# Reading a minibinder's interface with ALG13

The target is ALG13, a UDP-N-acetylglucosamine transferase subunit from Pseudomonadota. The site spans its C-terminal helix, the preceding loop and neighbouring helices.

Target sequence: MIFVTVGTTMPFDELLREIDQLAGQGKLGEPLICQTGQSKYQLANGEQFIGRPSIADLIDQATLVISHGGATVIQLLIARKPFVAFPNPRGAGDHQTSFLREVARVSDISWSSNVSDLAQLIGERRNKGPATIPADFPRAGNIIRQFVAGQ

Starting minibinder, 91 residues: SEEEKVDKLAEALNKVFGLGEPGVTKEEIKKALEEIAEKASDPDDFYDKLNNSGVGYNITAQYIRLGPSFFKKLLKLLLKIIKDLLKFRFS

Every structure and outcome here is computed, and none comes from an experiment. Each step is compared with the baseline, the best design so far.

## Helix 4 and its surroundings

Step 1. Binder Tyr57 rests against target Ala71, Ile74, Gln75 and Ile78, and binder Arg65 against His95 and Phe99. What does Y57R+R65L do to complex formation?

Prediction: It is disfavoured. Arg57 keeps only target Ile74 and Gln75, while Leu65 adds Ser98. Either the lost ring or the lost polar side chain at 65 could be responsible.

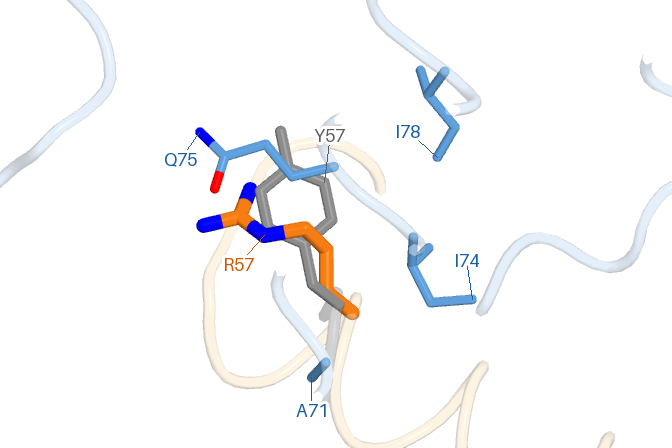
Y57R beside target Ala71, Ile74, Gln75 and Ile78, with the old side chain gray, the new one orange and target residues blue. Throughout, dashed lines are the polar contacts of just the one model drawn; the description keeps to bonds found in a majority of the models.

Step 2. Binder Tyr63 touches target Pro138 and Ile143. Does Y57T+Y63L, replacing both tyrosines, push affinity up or down?

Prediction: Far down. Leu63 keeps its partners, but Thr57 loses target Ala71 and Ile78. Removing two rings together may leave the packing too thin.

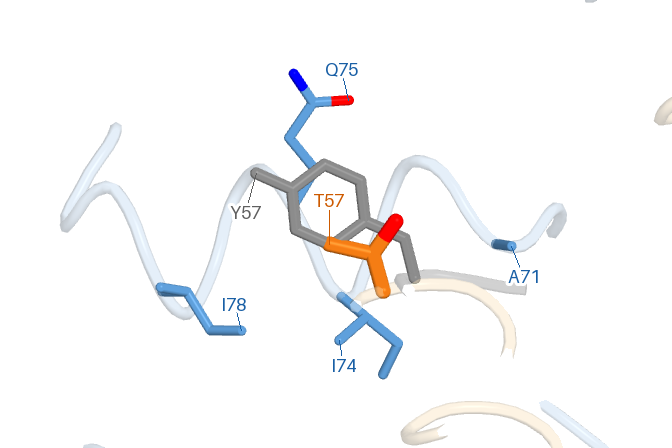
Y57T beside target Ala71, Ile74, Gln75 and Ile78.

Step 3. Binder Thr60 touches target Ile74 and Pro138 and hydrogen-bonds to Ala140's backbone. Binder Ile64 meets Phe99, Glu102, Phe137 and Pro138. After T60V+I64N, how well does the design bind?

Prediction: Probably much less well. Val60 stays against the target loop but lacks the bonding hydroxyl, and Asn64 retains only Phe99. Both losses plausibly matter.

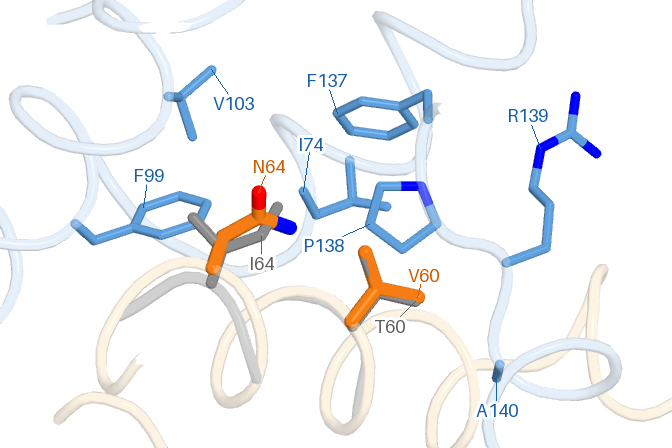
T60V+I64N among target Ile74, Phe99, Phe137, Pro138 and Ala140.

Step 4. Binder Pro22 grazes target Thr9, and Leu50, on binder helix 3, lies against Ala140 and Gly141. True or false: P22K+L50D costs binding?

Prediction: True, and heavily. The binder docks differently, with Lys22 making no lasting contact and Asp50 just brushing target Thr8 and Thr9. Burying a carboxylate in leucine's place is probably costly.

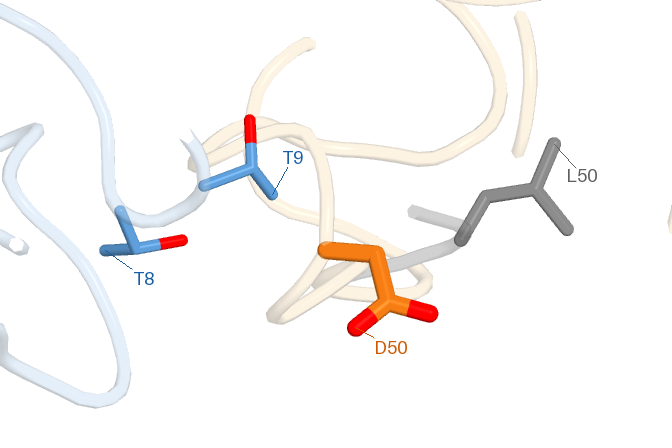
L50D near target Thr8 and Thr9, with the old binder laid onto the new pose.

Step 5. Binder Asn58 touches target Ala71, while Arg65 meets His95 and Phe99. Is N58A+R65H favourable or unfavourable?

Prediction: Neither; it looks neutral, and the baseline stays. Ala58 hardly reaches Ala71, while His65 keeps arginine's partners and hydrogen-bonds to target Ser98. Histidine may be an adequate polar substitute.

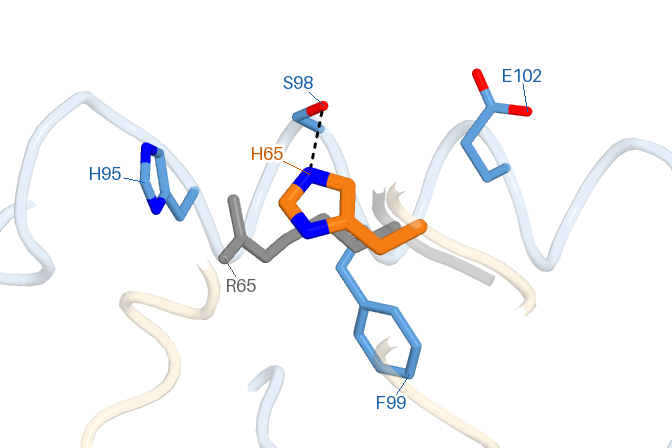
R65H beside target His95, Ser98 and Phe99.

Step 6. Binder loop residue Leu19 skims target Ala92, and Tyr57 still covers the patch around Ile74. Does L19R+Y57A hold the target more tightly?

Prediction: Seemingly not; its grip loosens. Arg19 finds no stable partner, and Ala57 loses target Ala71 and Ile78. A methyl group may cover too little of this patch, though Arg19 could contribute.

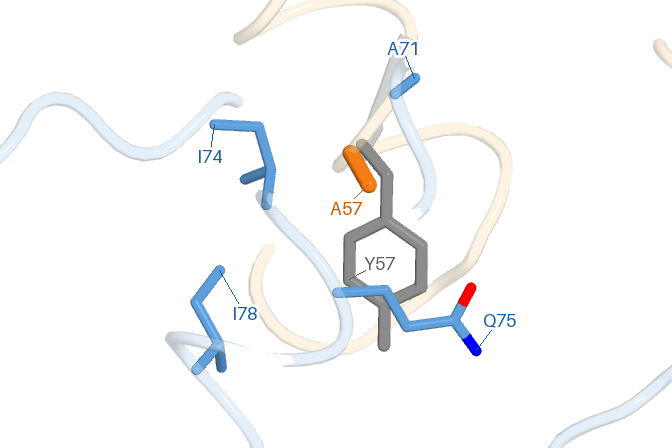
Y57A beside target Ala71, Ile74, Gln75 and Ile78.

Step 7. Binder Ala61 sits against target Ala71 and Phe99, and Tyr63 against Pro138 and Ile143. What does A61Q+Y63W do to complex formation?

Prediction: It is essentially unaffected, so neither change is kept. Gln61 adds hydrogen bonds to the target backbone at Gly69 and Ala71, and Trp63 keeps tyrosine's partners. The new bonds may merely repay the cost of displacing water.

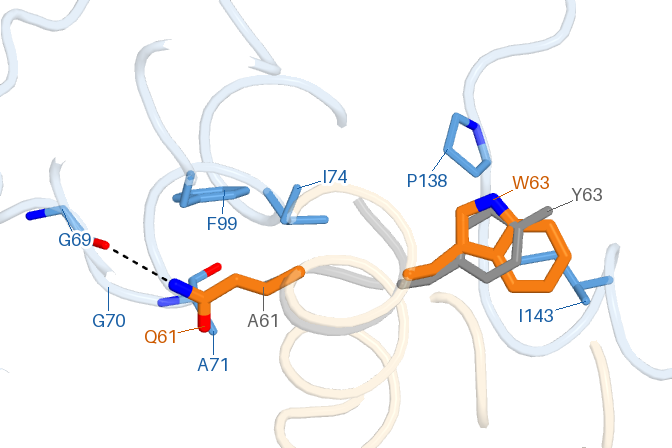
A61Q+Y63W among target Gly69, Ala71, Phe99, Pro138 and Ile143.

## Along the target's C-terminal helix

Step 8. Binder Gly20 grazes target Met10, while Lys83, on binder helix 5, touches Val148 and hydrogen-bonds to Gln151. Would you expect G20A+K83Q to move affinity up or down?

Prediction: Neither direction, it seems, and the baseline stands. Ala20's backbone bonds to target His95, while Gln83 loses the Gln151 bond and scarcely reaches Val148. These effects may be small or may cancel.

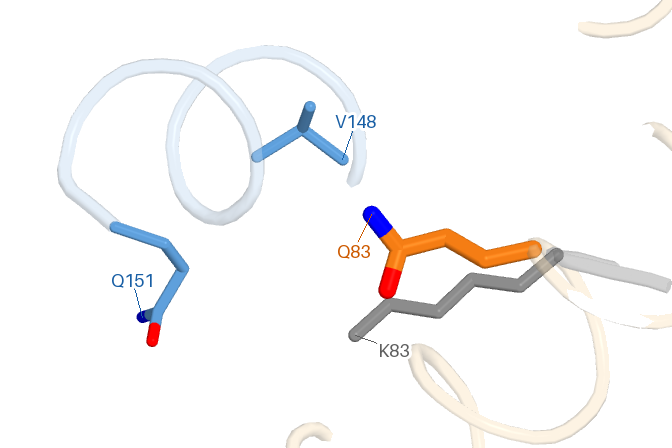
K83Q beside target Val148 and Gln151.

Step 9. Tyr47, on binder helix 3, lies over target Gly141, Ile144 and Arg145. Lys72, on binder helix 5, meets Phe147. How well does the design bind after Y47F+K72Y?

Prediction: Probably better than before, and both changes enter the baseline. Phe47 keeps the same partners, while Tyr72 reaches target Ile143 as well as Phe147. An added ring plausibly suits this nonpolar face, though shedding the hydroxyl at 47 may also help.

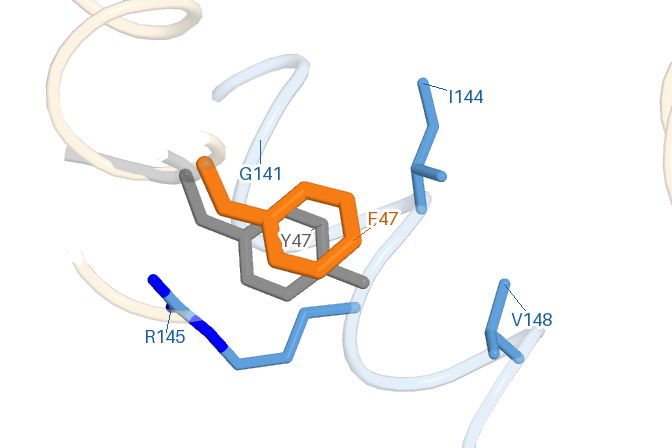
Y47F beside target Gly141, Ile144 and Arg145.

Step 10. Binder Ser41 sits in a loop without lasting target contact, whereas Leu79, on helix 5, touches target Phe147, Val148 and Gln151. True or false: S41K+L79K sacrifices some binding?

Prediction: True, binding is lost. Lys41 finds no partner, and Lys79 retains Phe147 and Val148. Its charge probably suits these oily neighbours poorly.

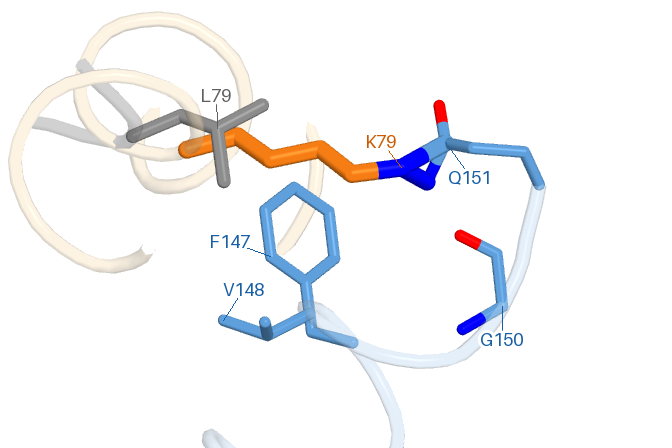
L79K beside target Phe147, Val148 and Gln151.

## Around target His95, Arg139 and Gln75

Step 11. Binder Lys31, on helix 2, has no regular target partner, while Arg65 now touches and hydrogen-bonds to target His95. Is K31N+R65L favourable or unfavourable?

Prediction: Unfavourable. Asn31 stays out of contact. Leu65 meets target His95, Ser98 and Phe99 without the hydrogen bond, and binder Tyr72 loses Ile143. Position 65 is the likelier cause.

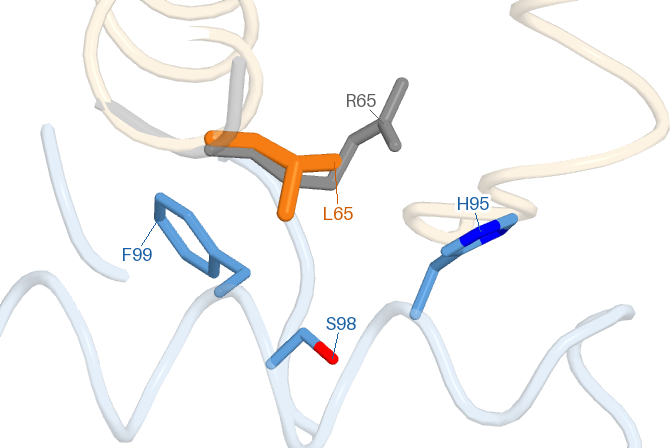
R65L beside target His95, Ser98 and Phe99.

Step 12. Binder Glu21 touches target Thr9, and Asn51, on binder helix 3, hydrogen-bonds with Arg139, Gly141 and Asn142. Does E21Q+N51Y hold on more tightly?

Prediction: Seemingly not; its grip loosens greatly. Gln21 only brushes target His95. Tyr51 leans on target Ile78 and Arg139 without those bonds, and binder Asn52 loses its own bond to Arg139. A bulky ring probably cannot reproduce the small amide's fit.

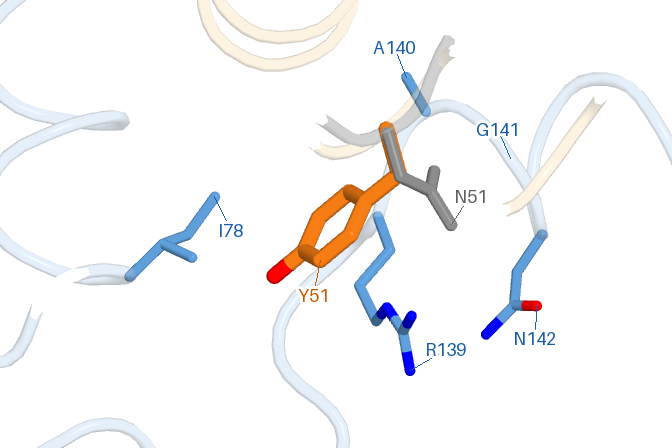
N51Y among target Ile78, Arg139, Gly141 and Asn142.

Step 13. Binder Tyr57 covers target Ala71, Ile74, Gln75 and Ile78. The binder's own Leu78, on helix 5, makes no sustained target contact. What does Y57R+L78I do to complex formation?

Prediction: It is favoured, and both changes join the baseline. Arg57 touches only target Ile74 and Gln75, as in step 1, and binder Ile78 stays off the interface. The contacts do not explain the gain, but the result casts suspicion on R65L in step 1.

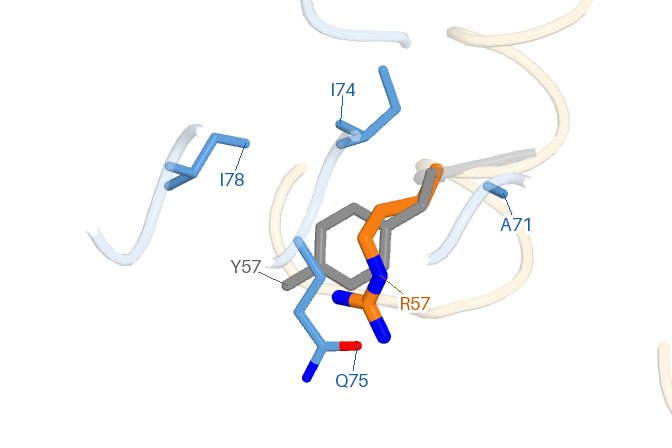
Y57R beside target Ala71, Ile74, Gln75 and Ile78.

Step 14. Binder Ser1 has no steady partner on the target, and Arg65 now lies against target His95, Ser98 and Phe99. Does S1G+R65L send affinity up or down?

Prediction: Sharply down. Gly1 remains free and Leu65 keeps arginine's partners, but the binder shifts, and helix 5 loses contacts with target Ile143, Phe147 and Val148. Arginine may help set the whole binder's position.

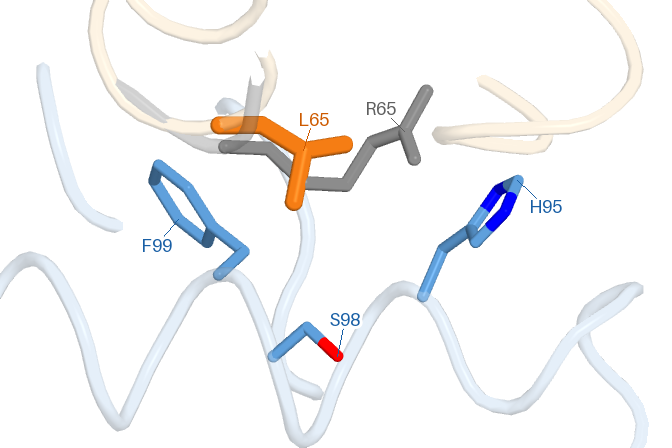
R65L beside target His95, Ser98 and Phe99.

Step 15. Binder Tyr63 meets target Pro138 and Ile143, and Arg65 occupies the His95 patch. After Y63F+R65Q, how well does the design bind?

Prediction: Probably far less well. Phe63 loses Pro138, while Gln65 touches target Phe99 and bonds to His95's backbone. Helix 5 again sheds contacts. Polarity alone may be insufficient at 65, or the hydroxyl at 63 may matter.

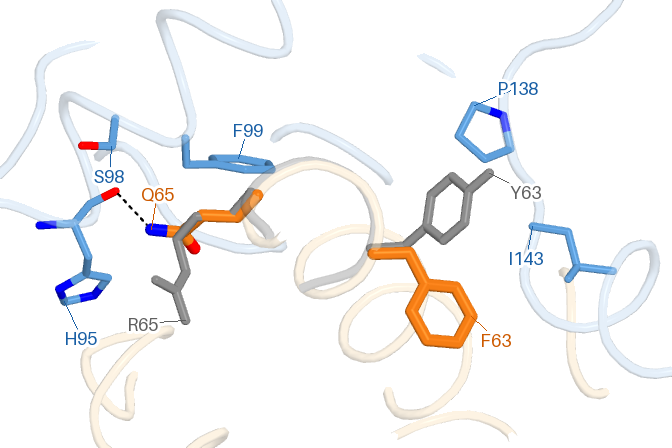
Y63F+R65Q among target His95, Ser98, Phe99, Pro138 and Ile143.

Step 16. Binder Asn52 hydrogen-bonds to target Arg139, and binder Arg65 touches His95, Ser98 and Phe99. True or false: N52D+R65L costs binding?

Prediction: True, a great deal is lost. Asp52 forms a salt bridge with Arg139, but Leu65 loses Phe99 and helix 5 gives up contacts. Any benefit from the bridge is probably outweighed by replacing arginine.

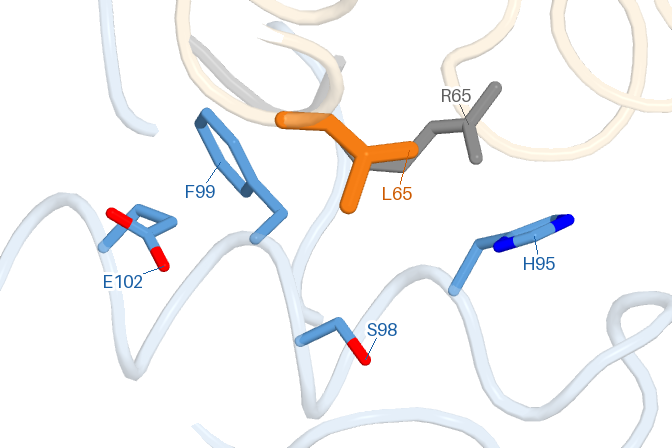
R65L beside target His95, Ser98, Phe99 and Glu102.

## The whole interface

The best design comes from step 13, carries Y47F+Y57R+K72Y+L78I, and is predicted to bind far better than the start, with a confidently modelled interface.

Final sequence: SEEEKVDKLAEALNKVFGLGEPGVTKEEIKKALEEIAEKASDPDDFFDKLNNSGVGRNITAQYIRLGPSFFYKLLKLILKIIKDLLKFRFS

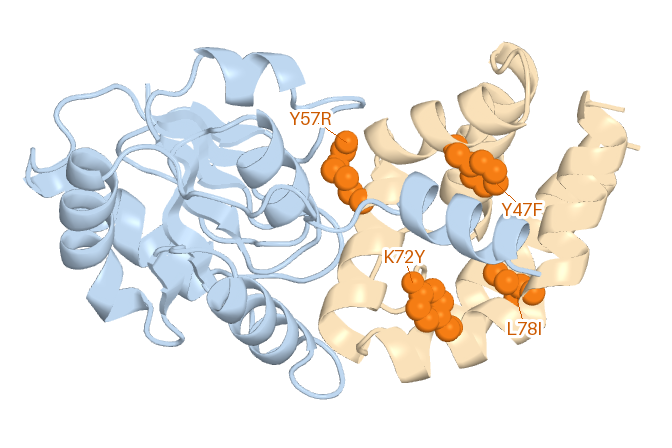
The final complex, with the target pale blue, the binder pale orange and side chains that differ from the start as orange spheres.

The predictions favour nonpolar cover for the target's C-terminal helix: rings at binder positions 47 and 72, alongside Leu75, Leu79 and Ile82. Beside them, binder Asp44 and Asp48 pair with target Arg145. At the start of that helix, they favour compact hydrogen-bonding side chains, binder Asn51 and Thr60, flanked by hydrophobic Leu50 and Ile64 and a tyrosine or tryptophan at 63.

Arginine is favoured at binder position 65, with histidine apparently tolerated, and it also serves at 57 when accompanied by L78I. Because the changes come in pairs, individual warnings remain inferences. The predictions argue against charge at binder positions 50 and 79, bulk at 51, small residues at 57, losing the hydroxyl at 60 along with the hydrophobe at 64, and, most consistently, leucine at 65.